The target was the NTF2-related export protein from Chelicerata, and the binder was an 89-residue minibinder.

Target sequence: MTDKRSKVDLSGQSGIDFSKLFYETMDKKRHLVSNLYLDTATLVWNGNPYQGKENISKFYETLPVSSTDIRSVDAQPILDEYVQGQTTVLVSVSGIVKFTGRSSTLYSESFLLTAQQGSSGNVWKIVSDCFRFHETLS

Starting binder sequence: SKEEIIRIIRGIIEFLKRNYSEEVQEYFRDRFRILEDPEKMFEYADSLEDALAAIFQNALARGLLSEEDLRRFFEELGDEYKPLLRRII

This is the structural model for those sequences.
Amino acid sequence: MTDKRSKVDLSGQSGIDFSKLFYETMDKKRHLVSNLYLDTATLVWNGNPYQGKENISKFYETLPVSSTDIRSVDAQPILDEYVQGQTTVLVSVSGIVKFTGRSSTLYSESFLLTAQQGSSGNVWKIVSDCFRFHETLS
Amino acid sequence: SKEEIIRIIRGIIEFLKRNYSEEVQEYFRDRFRILEDPEKMFEYADSLEDALAAIFQNALARGLLSEEDLRRFFEELGDEYKPLLRRII
Repeated sequence: MTDKRSKVDLSGQSGIDFSKLFYETMDKKRHLVSNLYLDTATLVWNGNPYQGKENISKFYETLPVSSTDIRSVDAQPILDEYVQGQTTVLVSVSGIVKFTGRSSTLYSESFLLTAQQGSSGNVWKIVSDCFRFHETLS
Repeated sequence: SKEEIIRIIRGIIEFLKRNYSEEVQEYFRDRFRILEDPEKMFEYADSLEDALAAIFQNALARGLLSEEDLRRFFEELGDEYKPLLRRII
């Protein structure tokens, strides 16, 4: 039986690494970011749903250039009992995003990630993504 | 302005019909539909010029449209549109 503490430690580092990759891709290689999603993934962006990798790609390519400053990342594994032995991690991010033409904005984003076996190890893919701007600062 | 955005959208579609495959034309139509849908406009869409520029930038990055052809298109469109071209490249 895998030690629960060791699994949490691995999930924490994977969550941090994934978040850095995600926002670097979003900020610098926008046309590739949808490759981080499963074909069947869902996105809810400020309450607006997008189903499927292709629709997520279409939406993201209408967003202006962004610059993201990650402020916190928390990751936790989802127990095998709930997901039938799949390696699944919930990642919660908070930070500041600057879209061209707008002031810097606080945001939160949560990723439900699953591991896929690749030829050189695990490849993390997004199953579900929820993004939300926080309100304007007073 | 909104009129300028509509002219650019209509102009690029006609430009692509002359020079590019249906696949490239469909890429642009699909993204332009998002800009025209008020129920799906993102919170900062009060700068439609920036959203339009993003569509062009991503098309260039995907290799769907050459920078040379984009410059030619904007030359056909007129000098008043040069500020938007500068946002793209």

All structures and binding outcomes described here were predicted by computation, and none was measured.

The first design carried I55T and was predicted to bind far worse than the starting binder. Ile55, in the binder's fourth helix, had rested against target Thr62, whereas the mutant could not be placed reliably on the target. Threonine keeps the branched shape of isoleucine but is smaller and more polar, so the loss may reflect a need for nonpolar bulk beside Thr62. The starting binder remained the running best.

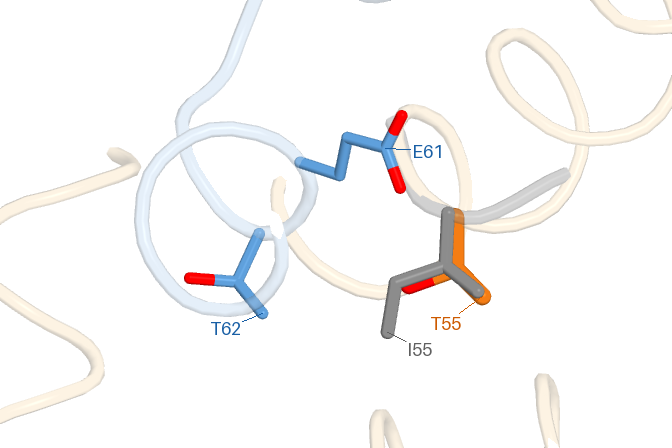
I55T laid onto the earlier design's pose near target Glu61 and Thr62, with the old side chain in gray, the new one in orange and target residues in blue. Dashes in these pictures mark polar contacts in a single prediction; a bond that most other predictions lack is treated as absent in the text.

The triple mutation R31M/F42L/Y44L was also predicted to bind far worse. Binder Arg31, in the second helix, had lain against target Lys58 and formed a salt bridge with Glu61. In the third helix, binder Phe42 had contacted target Trp45, Phe59 and Leu63, while binder Tyr44 had reached Trp45, Leu63, Phe99, Arg102 and Phe133. The design removed a positive charge and two aromatic rings at once, and no dependable complex emerged. The damage could not be assigned to any one mutation.

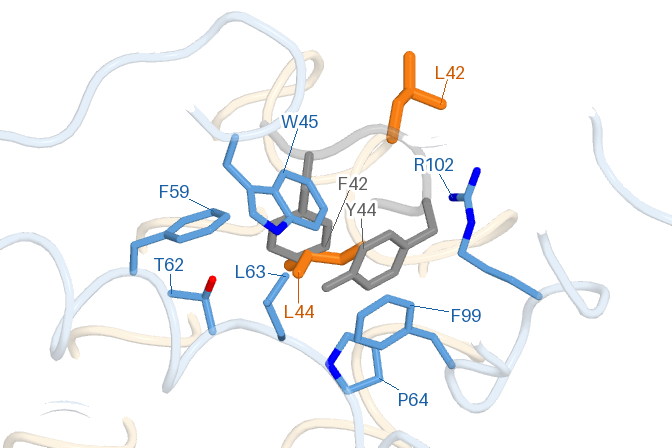
Y44L and F42L, shown with target residues including Trp45, Phe59, Leu63, Phe99 and Arg102.

With R31K alone, predicted binding was again far worse than for the starting binder, and the binding mode became uncertain. Lysine preserves the charge that had paired with target Glu61, but it is shorter than arginine and lacks the flat guanidinium group, which can donate hydrogen bonds to both oxygens of a carboxylate. This suggested that the position depended on the reach and geometry of arginine as well as its charge.

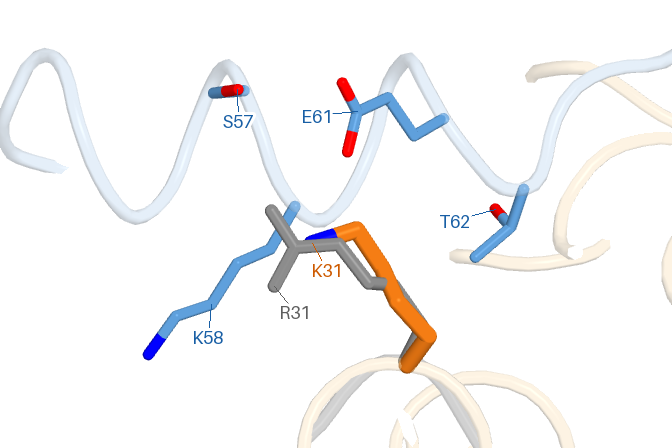
R31K laid onto the earlier design's pose, with target Ser57, Lys58, Glu61 and Thr62.

N58I was predicted to bind far worse. Asn58, in the binder's fourth helix, had nestled against target Arg30 and Glu61 and made a hydrogen bond to the Glu61 backbone. An isoleucine side chain cannot form that bond, and it branches close to its own backbone. Either feature could have accounted for the lack of a well-defined complex.

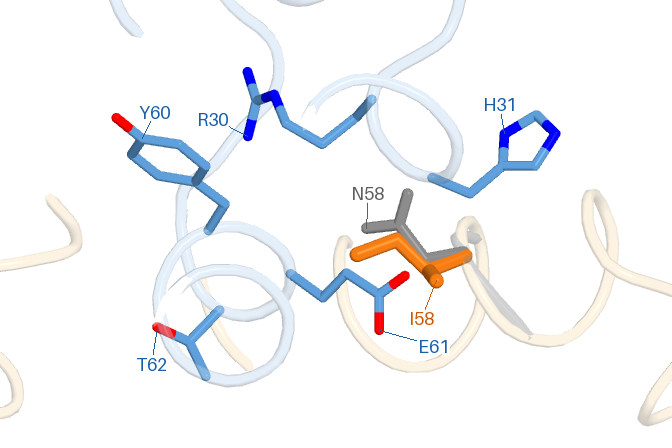
N58I laid onto the earlier design's pose, with target residues including Arg30, His31 and Glu61.

A design with N58K at the same position was likewise predicted to bind far worse, with no trustworthy placement on the target. Unlike isoleucine, lysine can donate hydrogen bonds, but its amine lies at the end of a long, flexible chain and would have brought positive charge near target Arg30. Polarity alone therefore seemed insufficient, and the short amide of asparagine may have suited the distance to the target backbone.

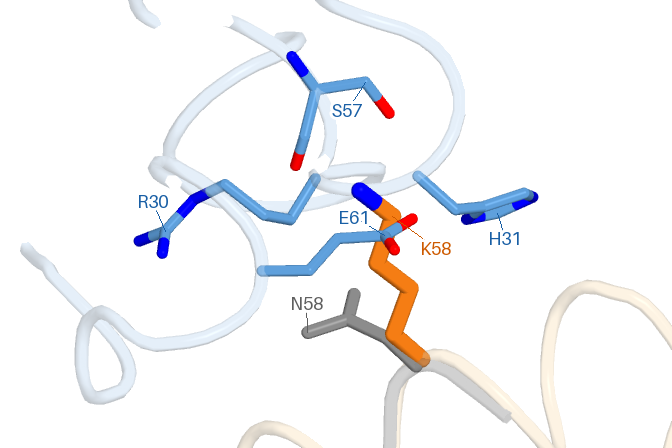
N58K laid onto the earlier design's pose, with target Arg30, His31, Ser57 and Glu61.

For R62Q, the prediction was far worse binding than the running best, still the starting binder. Binder Arg62, further along the fourth helix, had leaned on target His31, hydrogen-bonded to Ser57 and formed a salt bridge with Glu61. Glutamine is shorter and neutral, so it could not keep the salt bridge and probably could not span the same partners. The mutant's position on the target was left unresolved.

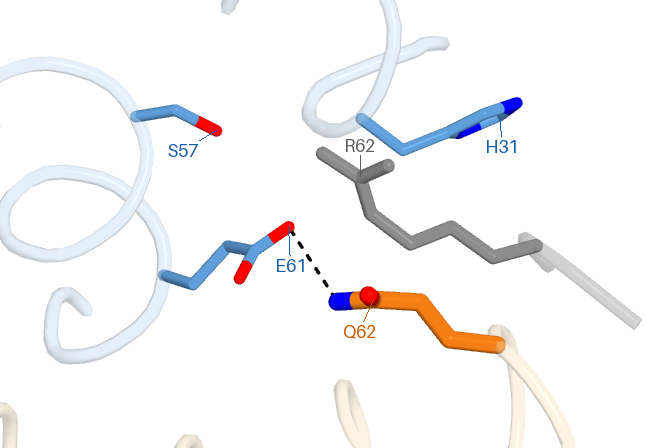
R62Q, shown with target His31, Ser57 and Glu61.

The combination F42G/D50N/A54Y was predicted to bind far worse and gave no credible complex. It stripped binder Phe42 of the ring that had met target Trp45, Phe59 and Leu63, and it neutralized binder Asp50, which had sat against target Pro64. It also put a bulky ring in place of binder Ala54, next to target Thr62. A cavity, a destabilized helix and a clash were all plausible, and this design could not distinguish among them.

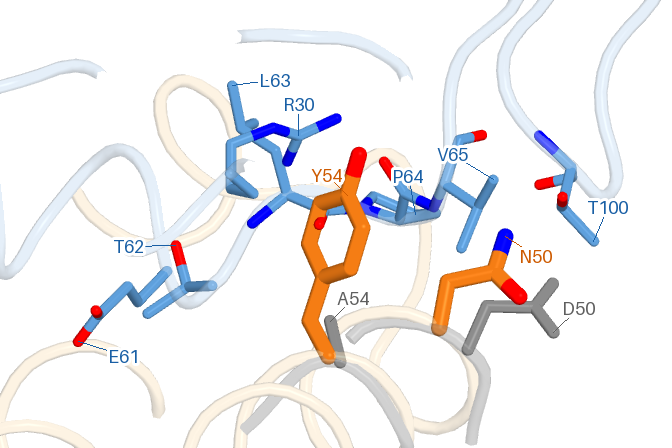
A54Y and D50N laid onto the earlier design's pose, with target residues including Thr62, Leu63, Pro64 and Thr100.

S47F was predicted to bind better than the starting binder. Ser47, in the loop between the binder's third and fourth helices, had made no consistent contact with the target. Phe47 lay against Gly101 and Arg102 in a target loop. Glycine leaves the backbone exposed and arginine offers a long surface, both of which suit a flat ring, so this added packing probably explained the gain. Elsewhere, binder Ile34 picked up target Phe59, binder Tyr27 lost its hydrogen bond and packing with target Glu61, and binder Tyr44 parted from target Trp45. This design became the running best.

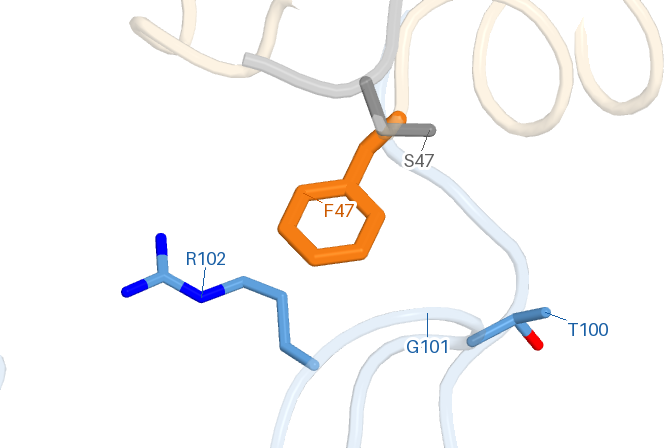
S47F, shown with target Thr100, Gly101 and Arg102.

Adding Y44P gave a design predicted to bind worse than the running best. Binder Tyr44 had been resting on target Arg102, and proline made no lasting contact in its place. Binder Phe42 also lost touch with target Leu63, as did binder Asp50 with target Thr100. Proline lacks both the ring and the backbone amide hydrogen of tyrosine, so it may have distorted the third helix besides removing a packing surface. It was not retained.

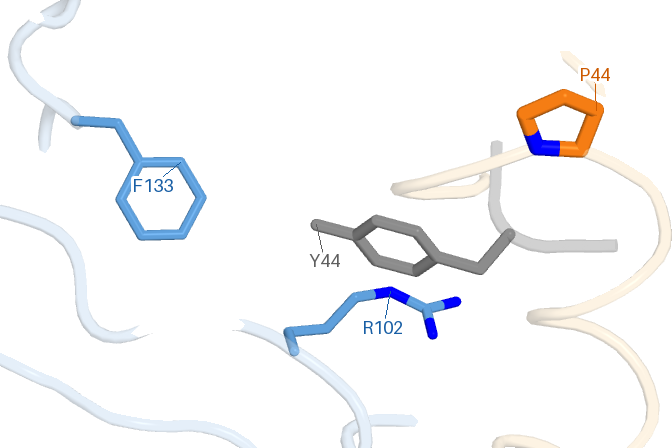
Y44P, shown with target Arg102 and Phe133.

N58R, also made on the S47F background, was predicted to bind far worse. Binder Asn58 had still been tucked against target Arg30 and Glu61, and with arginine no reliable arrangement of the two proteins was found. Isoleucine, lysine and arginine had thus all fared poorly here, consistent with a confined site that favored a compact, neutral, polar side chain.

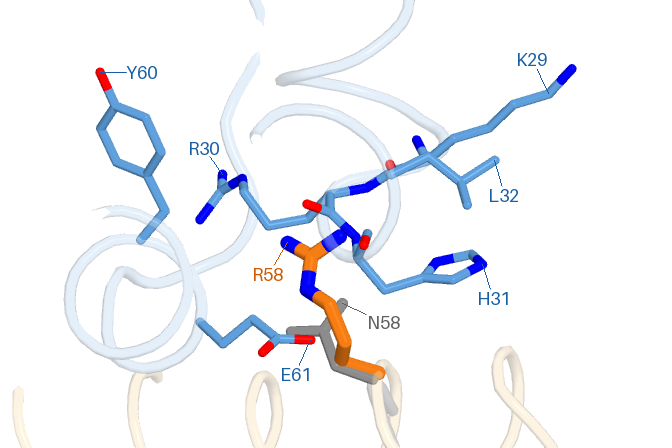
N58R laid onto the earlier design's pose, with target residues including Arg30, His31, Tyr60 and Glu61.

The F42W/A61Y/R62V design was predicted to bind far worse than the running best, and its docking was uncertain. It enlarged binder Phe42, then in contact with target Trp45, Leu63 and Pro64, and binder Ala61, which abutted target His31. Valine at binder position 62 could supply neither the hydrogen bond to target Ser57 nor the salt bridge with Glu61. The outcome agreed with that of R62Q, although crowding by either new ring could also have contributed.

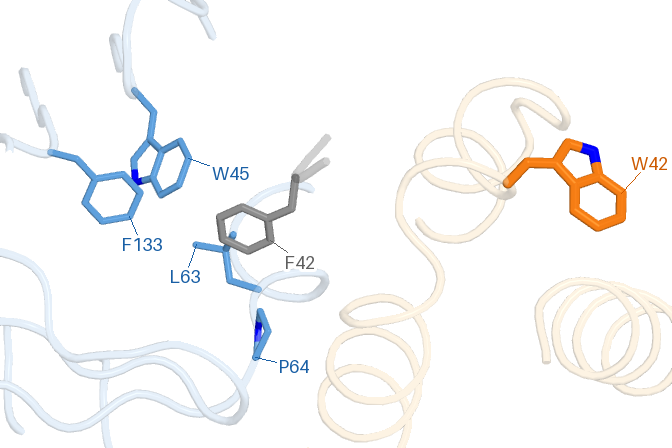
F42W laid onto the earlier design's pose, with target Trp45, Leu63, Pro64 and Phe133.

K40L was predicted to bind better than the running best. Lys40, in the binder's third helix, had only grazed target Tyr50 and Phe59, and Leu40 was similarly marginal, brushing Asn48 and Tyr50. Binder Phe42 meanwhile lost its contacts with target Trp45 and Leu63. The contacts did not explain the improvement, though removing a charge from beside an aromatic surface may have helped. K40L/S47F became the running best.

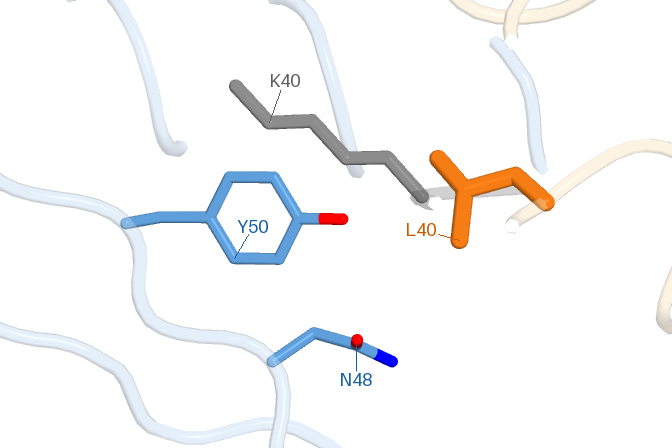
K40L, shown with target Asn48 and Tyr50.

On that background, Y27F was predicted to bind far worse and yielded no convincing complex. Tyr27, in the binder's second helix, had hydrogen-bonded to target Glu61 in the starting design but only skimmed it in the running best. The mutation removed just the hydroxyl group. That group may still have mattered beside the acidic side chain, but so faint a contact did not account for so large an effect.

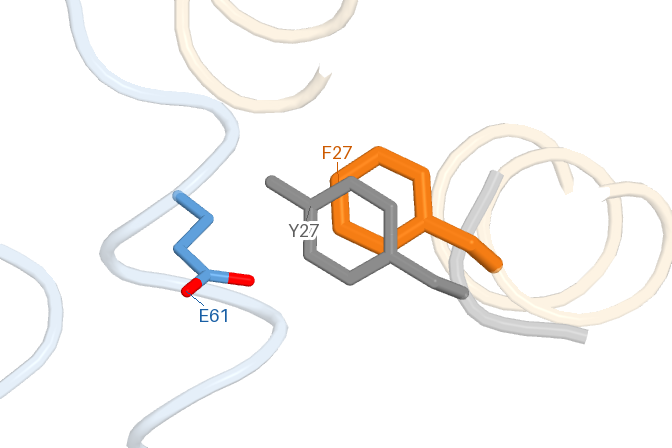
Y27F, shown with target Glu61.

D30E/E39F/L40Y was predicted to bind far better than the running best. In the binder's second helix, Glu30 kept the packing and salt bridge that Asp30 had made with target Lys58. In the third helix, Glu39 had lacked a stable partner, whereas Phe39 settled against target Asn48. Binder Tyr40 replaced the glancing contacts of leucine by lying against target Thr62 and hydrogen-bonding to both its side chain and its backbone, a dual role suited to a ring tipped with a hydroxyl. Binder Asp46 also gained a salt bridge with target Arg102. The new contacts plausibly explained the gain, but no mutation was isolated. All three were carried forward in the new running best.

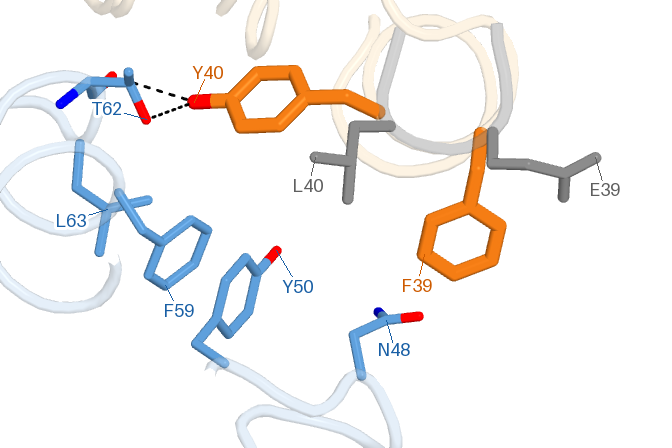
L40Y and E39F, shown with target Asn48, Tyr50, Phe59, Thr62 and Leu63.

With D46L added, the binder was predicted to bind far worse. Asp46, in the binder loop next to Phe47, had paired with target Arg102, whereas leucine found no persistent contact. Binder Tyr40 also lost its hydrogen bond to the side chain of target Thr62. The salt bridge may therefore have helped to position the neighboring helix as well as attracting the target directly. Asp46 was kept.

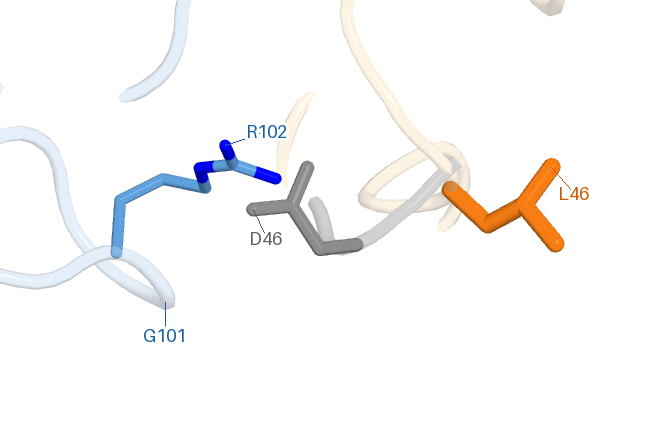
D46L, shown with target Gly101 and Arg102.

I34V/A51S/A54N was predicted to bind far worse than the running best, and no binding mode could be assigned with confidence. Ile34, in the binder's second helix, had fitted against target Lys58, Phe59 and Thr62. In the fourth helix, binder Ala51 had met target Pro64, and binder Ala54 had lightly touched Glu61, Leu63 and Pro64. Shortening the isoleucine and making both alanines polar may have weakened the nonpolar packing, but their separate effects were unknown. The design was set aside.

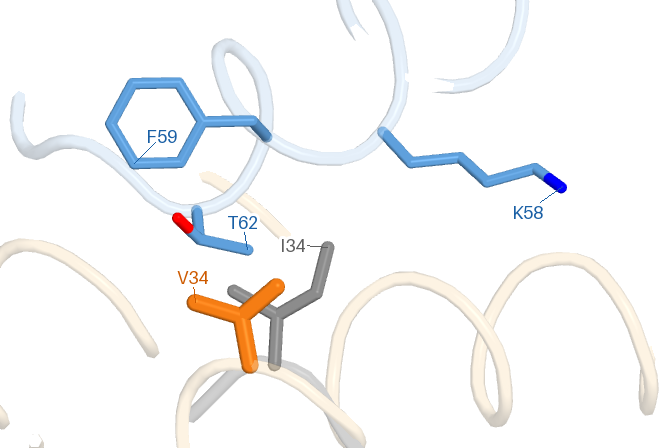
I34V laid onto the earlier design's pose, with target Lys58, Phe59 and Thr62.

The best design overall carried D30E/E39F/K40Y/S47F. It had a confidently modelled interface and was predicted to bind far better than the starting binder.

Final binder sequence: SKEEIIRIIRGIIEFLKRNYSEEVQEYFRERFRILEDPFYMFEYADFLEDALAAIFQNALARGLLSEEDLRRFFEELGDEYKPLLRRII

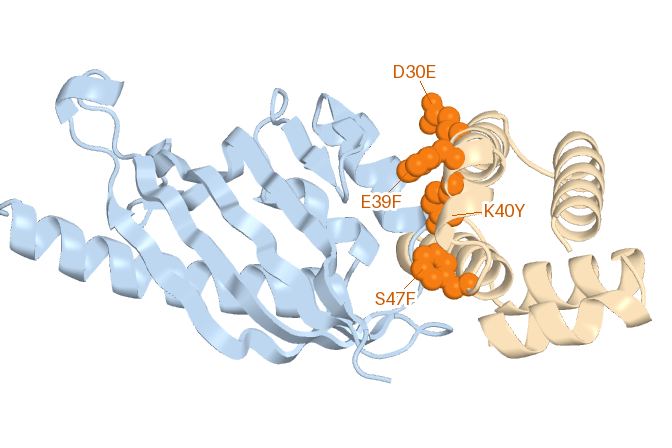
The whole final complex, with the target in pale blue, the binder in pale orange and side chains that differ from the start as orange spheres.

Taken together, the predictions favored a binder that surrounded the target's Lys58 to Pro64 segment. Target Glu61 was best served by arginines at binder positions 31 and 62 and by a compact asparagine at 58, bonded to its backbone. An acidic residue at 30 paired with target Lys58. Target Thr62 took nonpolar packing from binder Ile34 and Ile55 and hydrogen bonds from Tyr40, while small residues at 51 and 61 lay against target Pro64 and His31. Around target Arg102, the predictions favored aromatic rings at binder positions 44 and 47 with an aspartate at 46. A further ring at 39 covered target Asn48, although its benefit, like those of Glu30 and Tyr40, was seen only in combination.

The predictions disfavored lysine at 31, glutamine at 62, larger side chains at 58, threonine at 55, proline at 44, leucine at 46 and removal of the Tyr27 hydroxyl. Even conservative mutations around target Glu61 and Thr62 were poorly tolerated, whereas every predicted gain involved binder positions that had previously made little or no contact.